User: How can a nanobody grip a surface where positively charged arginines sit beside aromatic rings and exposed strand backbone? That is the problem posed by this site on bacterial large ribosomal subunit protein uL18.

Target sequence: MNTKNLLNKKRISRKKRTRAKISGSSERPRLSIFRSTRFLYAQLIDDTRHKTLASATTRSLNVEEKKKKKTEQAKILGVVIAKKAVELGIKKIIIDRGSYRYHGRVKALTEGVRSEGLSI

Starting nanobody: QVQLQESGGGLVQPGGSLRLSCAASGFTDSVFDESWVRQAPGKGLEVVSDIDLEDDRTYYADSVRGRFTISRDNAKNTLYLQMNSLKPEDTAVYYCAKVVEDEDGLFHYYRGPGTQVTVSS

Modelled complex:
């Protein structure tokens, strides 16, 4: 617990910052996002079992996909991770943007997930 | 089991230098990406620099290019960030991060608790 804040329990781990109580389950896993300088990494996490159910990265895209702009690659990644979710029988996910703002590559990834029919 | 611990932050005057360290322990999987990310007050996370361990190349955000240098000491399993010509805009909590691939081919992201860097007159 971070004790330097006001009375309400303020700063929670970066993975829970967007709204308190982001916790994934096997039925509605948490989509966790990390952005490096060149790549985007996505994981679907079941927090009740502390287990990653699926993952994907723009590092693994093919040559033609890597020629596209980074936001287009992020959208493709959203499609990829969503398809893996569907193969696992998952219909709903929780987007955990962590400390990233909703624009650029994070926004594009989210749009890709929605295009595959997952409920957010 | 796996742990990342940053150190070396502090208060420094504009134009000054600091060297951040990140000690890693408990990693048995293949590491693909080692990074420094930062979060300035009221801002989102910004990737500062990373090393791509497949090609051993280093990469930098435009905001720090030419001033910061990422490096690693393989013998000590330690990642460094040499920060020169520091500006007030560099004030942030700095985190090290690693992306690994496990035996099942799943990627995992780990980040340490961070170290504060404050650049102020």
């Amino acid at each position: 617990m971070n004790t330097k804040n006001l009375l309400n329990k303020k700063r929670i781990s970066r993975k829970k910052r967007t709204r308190a109580k982001i916790s994934g389950s096997s039925e509605r896993p948490r989509l966790s996002i990390f952005r490096s300088t060149r790549f985007l990494y996505a994981q679907l996490i079941d927090d009740t079992r502390h287990k990653t159910l699926a993952s994907a990265t723009t590092r693994s895209l093919n040559v033609e996909e890597k020629k596209k702009k980074k936001t287009e690659q992020a959208k493709i990644l959203g499609v990829v991770i969503a398809k893996k979710a569907v193969e696992l029988g998952i219909k709903k996910i929780i987007i955990d943007r962590g400390s990233y703002r909703y624009h650029g590559r994070v926004k594009a990834l989210t749009e890709g997930v929605r295009s595959e029919g997952l409920s957010i | 089991q796996v742990q990342l611990q940053e150190s070396g932050g502090g208060l420094v005057q504009p134009g000054g230098s600091l060297r951040l360290s990140c000690a890693a322990s408990g990693f048995t999987d293949s590491v693909f990406d080692e990074s420094w990310v930062r979060q300035a007050p009221g801002k989102g996370l910004e990737v500062v620099s990373d090393i791509d361990l497949e090609d051993d190349r280093t990469y930098y955000a435009d905001s720090v290019r030419g001033r910061f240098t990422i490096s690693r000491d393989n013998a000590k399993n330690t990642l460094y960030l040499q920060m020169n010509s520091l500006k007030p805009e560099d004030t942030a909590v700095y985190y090290c991060a690693k992306v690994v691939e496990d035996e099942d081919g799943l990627f995992h992201y780990y980040r340490g608790p961070g170290t504060q860097v404050t650049v102020s007159s």

Expert: A binder has to reconcile charge, shape and hydrogen bonding, making up for the water it displaces. Every structure and outcome here reflects how a computational model sees the interface, and none comes from an experiment. Numbering runs sequentially along each chain, with no antibody scheme. Each variant is compared with the working design, the best so far.

User: What does E54D do in CDR2?

Expert: It is predicted to bind worse. The binder's E54 forms a salt bridge with target R59, whereas the aspartate variant has no reliable pose. Aspartate keeps the charge but is one carbon shorter, so reach may matter here. E54 stays.

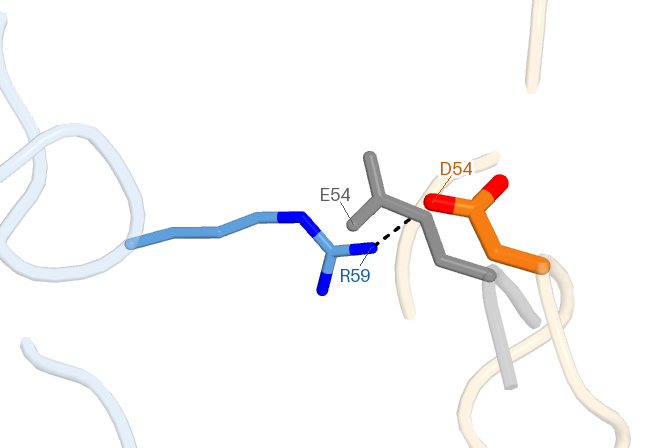
E54D beside target R59, with the old side chain gray, the new one orange and the target's residues blue. Each close-up shows one of several predicted models, with close polar atoms joined by dashes; a bond that most other predictions lack is treated as absent in the text.

User: And L106Q, in CDR3?

Expert: Predicted binding is worse. The binder's leucine rests against target A54, and with glutamine the complex cannot be placed with confidence. A polar amide is probably a poor partner for alanine's methyl group.

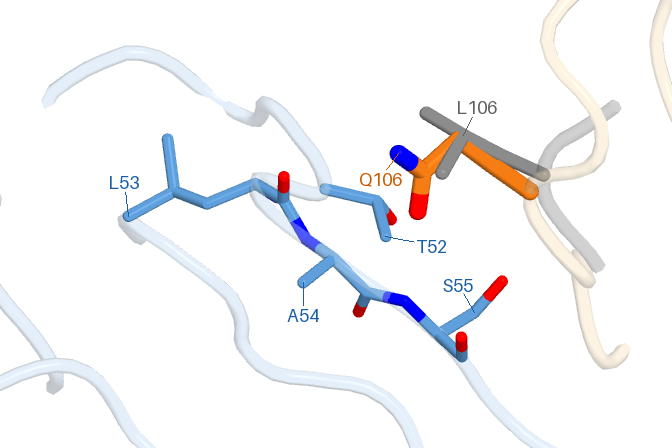
L106Q laid onto the earlier design's pose, with target T52, L53, A54 and S55.

User: What about F107N next door?

Expert: This variant is predicted to bind far worse. Binder F107 lies against target S55 and T57 while its backbone hydrogen-bonds to Q43 and S55. No dependable pose emerges with asparagine. The nonpolar bulk may be what seats the loop so those backbone bonds can form.

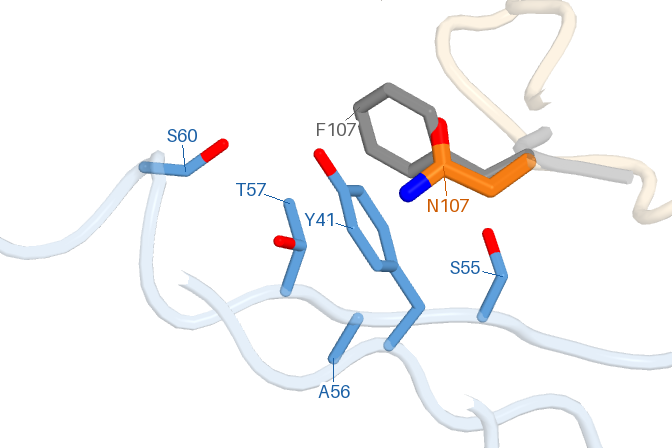
F107N superimposed on the earlier pose, among target Y41, S55, A56, T57 and S60.

User: How does S35M in CDR1 fare?

Expert: It is predicted to bind better, and M35 enters the working design. Serine only grazes target F34 and S36, while the longer, flexible methionine settles against S36, plausibly filling spare room. Elsewhere, binder F107 gains contact with target Y41, and binder A97 loses its contact with target F34.

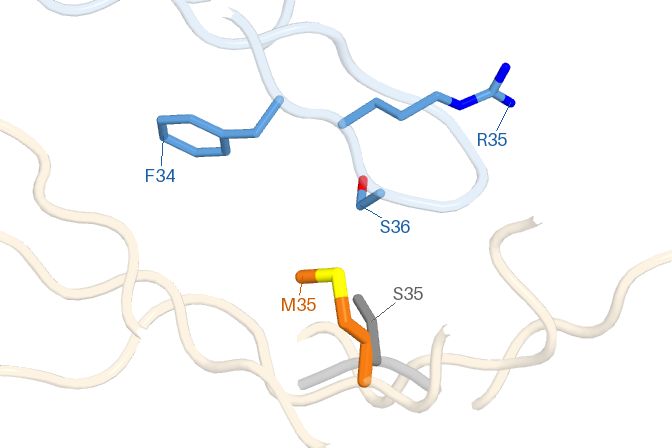
S35M with target F34, R35 and S36.

User: What happens with V99R in CDR3?

Expert: Binding is expected to be far worse. The binder's valine sits against the rings of target F34 and Y41, and the arginine variant finds no convincing pose. A long, charged side chain probably fits this aromatic patch badly, especially on a target already rich in positive charge.

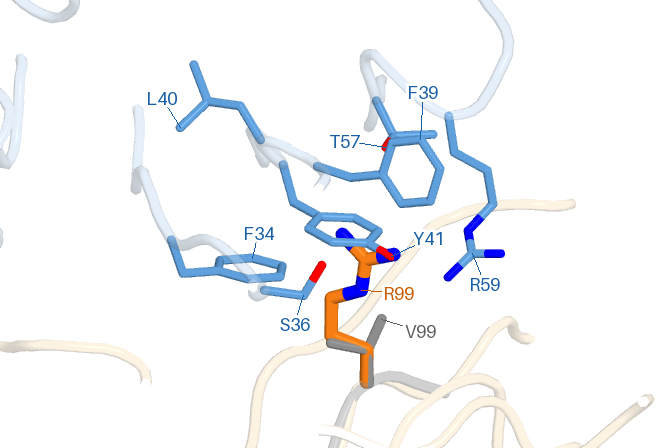
V99R laid onto the earlier pose, with target residues including F34, Y41 and R59.

User: What does Y59V do in CDR2?

Expert: It makes predicted binding worse. Valine still touches target T37 and R38 but lacks tyrosine's hydrogen bond to R38, and binder R57 now lies near that like-charged arginine. Binder D33 also switches its hydrogen bond from target S36 to Y41. This variant alone cannot show which change matters.

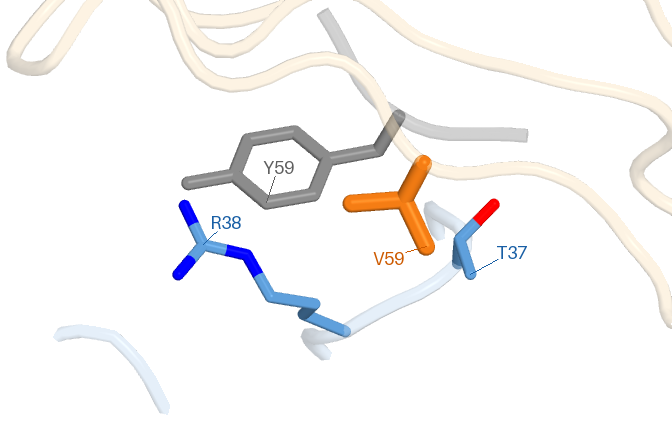
Y59V beside target T37 and R38.

User: How about L106Y?

Expert: Tyrosine is predicted to bind worse, so L106 remains. In the working design, leucine contacts target T52 and A54, whereas the ring contacts L53 and A54. Binder F107 loses its packing against target S55, and binder D33 trades target S36 for Y41. Since glutamine also falls short, the position seems to suit a moderately sized aliphatic group.

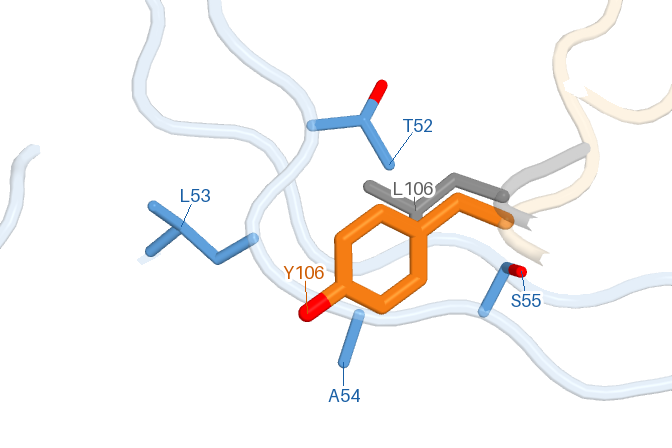
L106Y with target T52, L53, A54 and S55.

User: What comes of F32L in CDR1?

Expert: Better binding is predicted, and L32 is carried forward. Both side chains lean on target R59, so the contacts do not explain the gain. Leucine may simply fit more comfortably along the arginine.

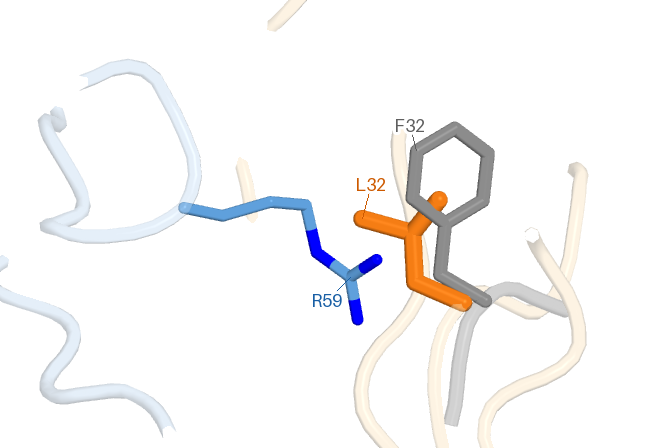
F32L beside target R59, with the old binder laid onto the new pose.

User: And Y59F?

Expert: Predicted binding is about the same, so Y59 stays. Phenylalanine keeps the packing against target T37 and R38 but has no hydroxyl to bond with R38, which suggests that bond is dispensable. Binder L45 and Y109 gain contacts with target Y100, while binder V47 leaves target T37 and binder R57 approaches target R38.

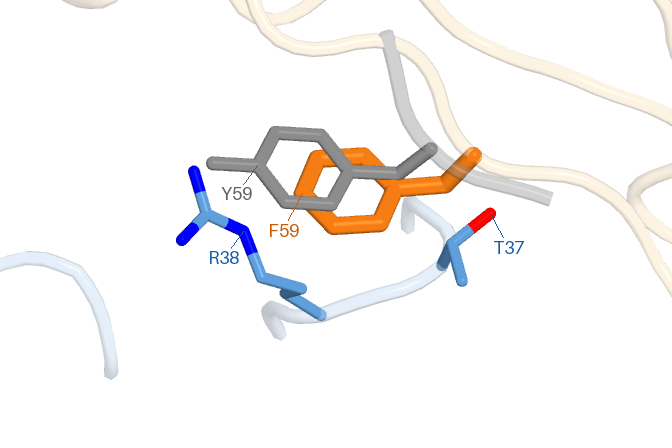
Y59F beside target T37 and R38.

User: What about Y59H?

Expert: It is expected to bind about as well as the working design, which is retained. Histidine preserves both the packing against target T37 and R38 and the hydrogen bond to R38. Binder L32 adds a backbone bond to target R59, and binder L45 meets target Y100, without evident benefit.

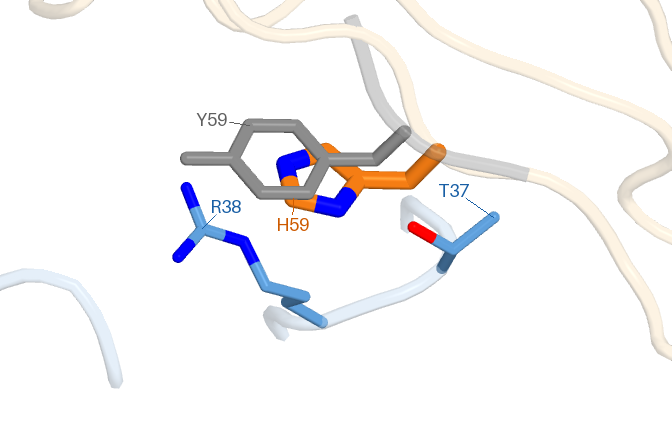
Y59H with target T37 and R38.

User: How does F107I turn out?

Expert: It is predicted to bind better and becomes the working design. Isoleucine keeps the packing against target Y41 and T57 and the backbone bonds to Q43 and S55, though here it gives up the ring's packing against S55 and A56. Binder L32 gains a backbone bond to target R59. Taken with asparagine, this suggests the position needs hydrophobic bulk but no aromatic ring.

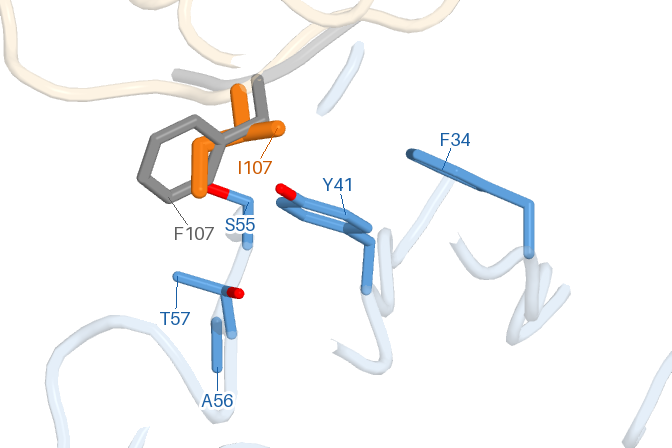
F107I among target F34, Y41, S55, A56 and T57.

User: What does S30R do in CDR1?

Expert: The prediction is for better binding, so R30 joins the working design. Neither serine nor arginine makes a lasting contact with the target, leaving the gain unexplained by the interface.

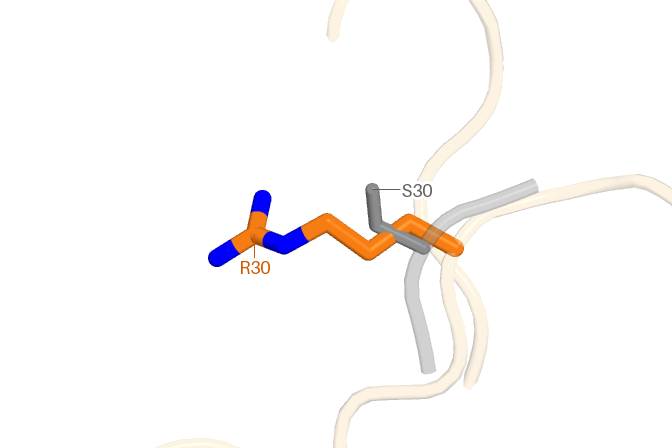
S30R, with no target residue close enough to be drawn.

User: And V99I?

Expert: Predicted binding is essentially unchanged, and V99 is kept. Isoleucine meets target F34 and Y41 as valine does, and binder I107 picks up a contact with F34. The patch appears to accept an extra carbon without rewarding it.

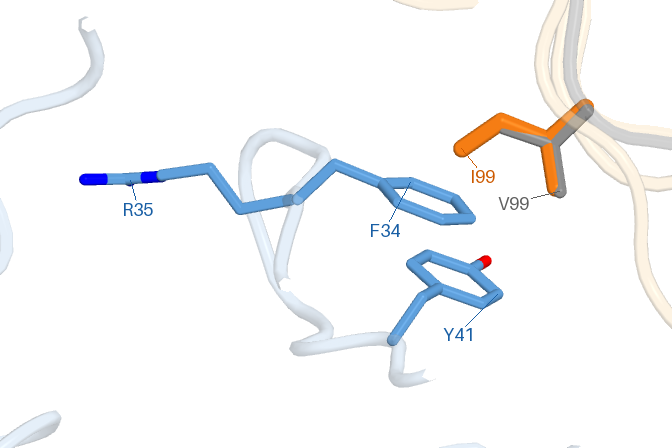
V99I with target F34, R35 and Y41.

User: What happens with Y59L?

Expert: It comes out about level in predicted binding, so tyrosine stays. Leucine still lies against target T37 and R38, without the hydrogen bond. Binder R57 nears target R38, and binder V47 loses touch with target T37. A ring seems unnecessary at this position.

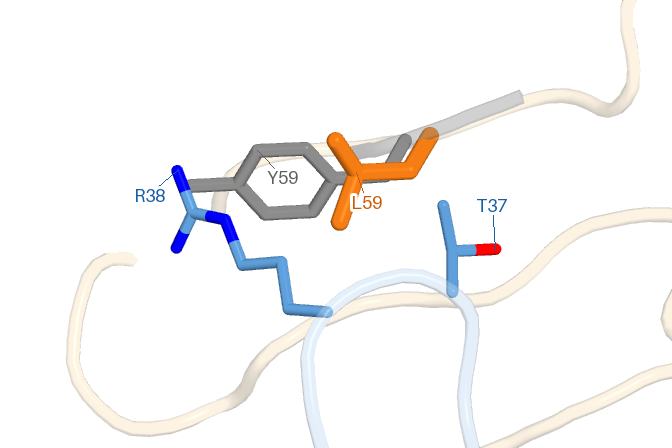
Y59L beside target T37 and R38.

User: What if M35S restores the original serine?

Expert: The reversal is predicted to bind worse. Methionine's contact with target S36 disappears, and serine makes no consistent contact in its place. Binder D33 also loses its hydrogen bond to target Y41 and its salt bridge with target R59. M35 stays, and may help position its neighbor as well as fill space.

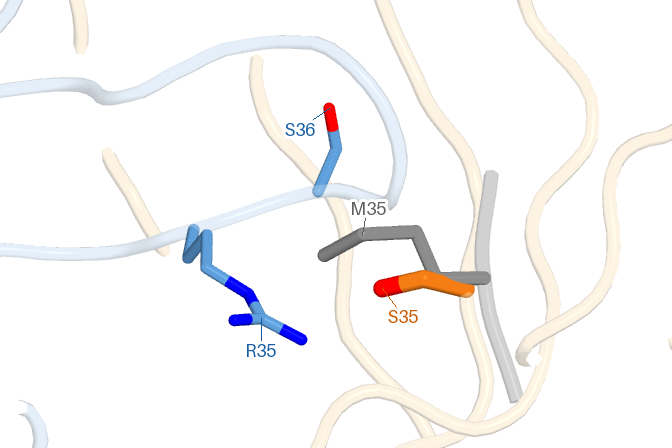
M35S with target R35 and S36.

User: How about L32Q?

Expert: Worse binding is expected, so L32 remains. Leucine presses against target R59 and bonds to it through the backbone, whereas glutamine only brushes target Y41 and R59. Binder E54 loses its salt bridge with R59 too. Nonpolar packing may hold that arginine where the binder's acids can reach it.

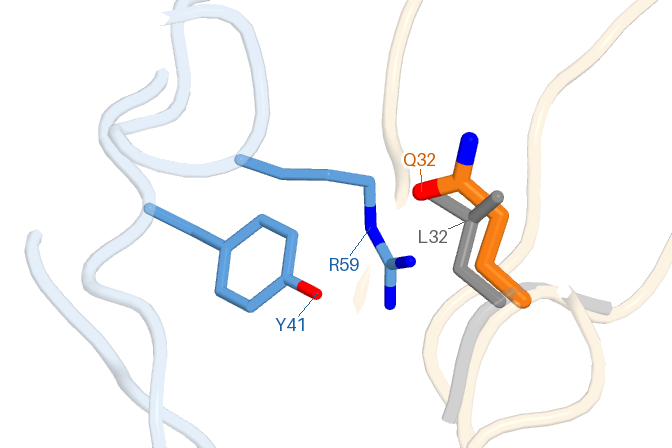
L32Q with target Y41 and R59.

User: What does Y59D do?

Expert: It leaves predicted binding about where it is, and is not adopted. Aspartate touches target T37 but loses tyrosine's packing and hydrogen bond with target R38, forming no salt bridge despite its charge. Binder R57 again lies close to R38.

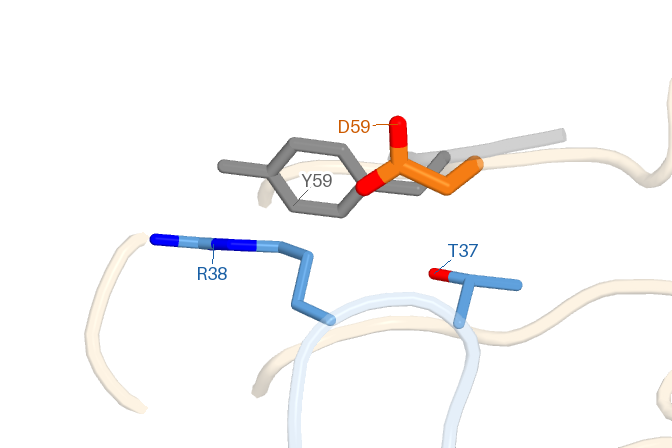
Y59D beside target T37 and R38.

User: And Y59E?

Expert: This too is predicted to bind about the same, so Y59 stays. The longer glutamate reaches both target T37 and R38, but with neither tyrosine's hydrogen bond nor a salt bridge. Binder R57 comes up against target R38 despite their like charges.

Losing the hydrogen bond and bringing the arginines together are therefore tolerated in several variants, and cannot alone explain Y59V. Valine's branching next to the backbone might be responsible, although that mutation is also made in an earlier working design.

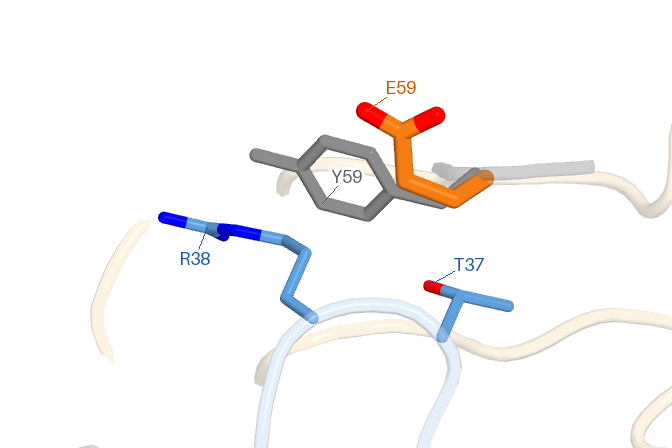
Y59E with target T37 and R38.

User: Which design is best overall?

Expert: The one carrying S30R+F32L+S35M+F107I. It is predicted to bind far better than the starting nanobody, and its interface is modelled with confidence.

Final sequence: QVQLQESGGGLVQPGGSLRLSCAASGFTDRVLDEMWVRQAPGKGLEVVSDIDLEDDRTYYADSVRGRFTISRDNAKNTLYLQMNSLKPEDTAVYYCAKVVEDEDGLIHYYRGPGTQVTVSS

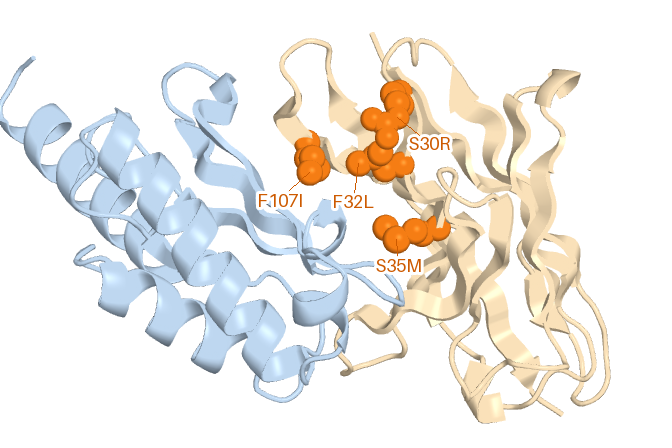
The whole final complex, with the target pale blue, the binder pale orange and the side chains that differ from the start as orange spheres.

User: What does this target want from a binder?

Expert: The predictions favor acidic side chains around the target's arginines, supported by nonpolar packing. Binder D33, D52 and E54 pair with target R59, while binder D52 and D55 pair with target R38. Among these acids only position 54 is varied, and it prefers glutamate to aspartate. In CDR1, leucine is favored at 32, against target R59, and methionine at 35, against target S36. Arginine is favored at binder position 30 for no visible reason.

Along the target's strands, the predictions favor aliphatic residues in CDR3: valine or isoleucine at 99 against target F34 and Y41, leucine at 106 against target T52 and A54, and isoleucine at 107, whose backbone bonds to target Q43 and S55. The binder's framework residues V37, L45 and V47, together with Y109 in CDR3, also meet target Y100, though no mutation tests their importance. Binder position 59 is permissive, with nothing tried improving on tyrosine.

The changes most costly to predicted binding are arginine at binder position 99 and asparagine at 107. The predictions also argue against glutamine at 32 or 106, tyrosine at 106, serine at 35 and valine at 59.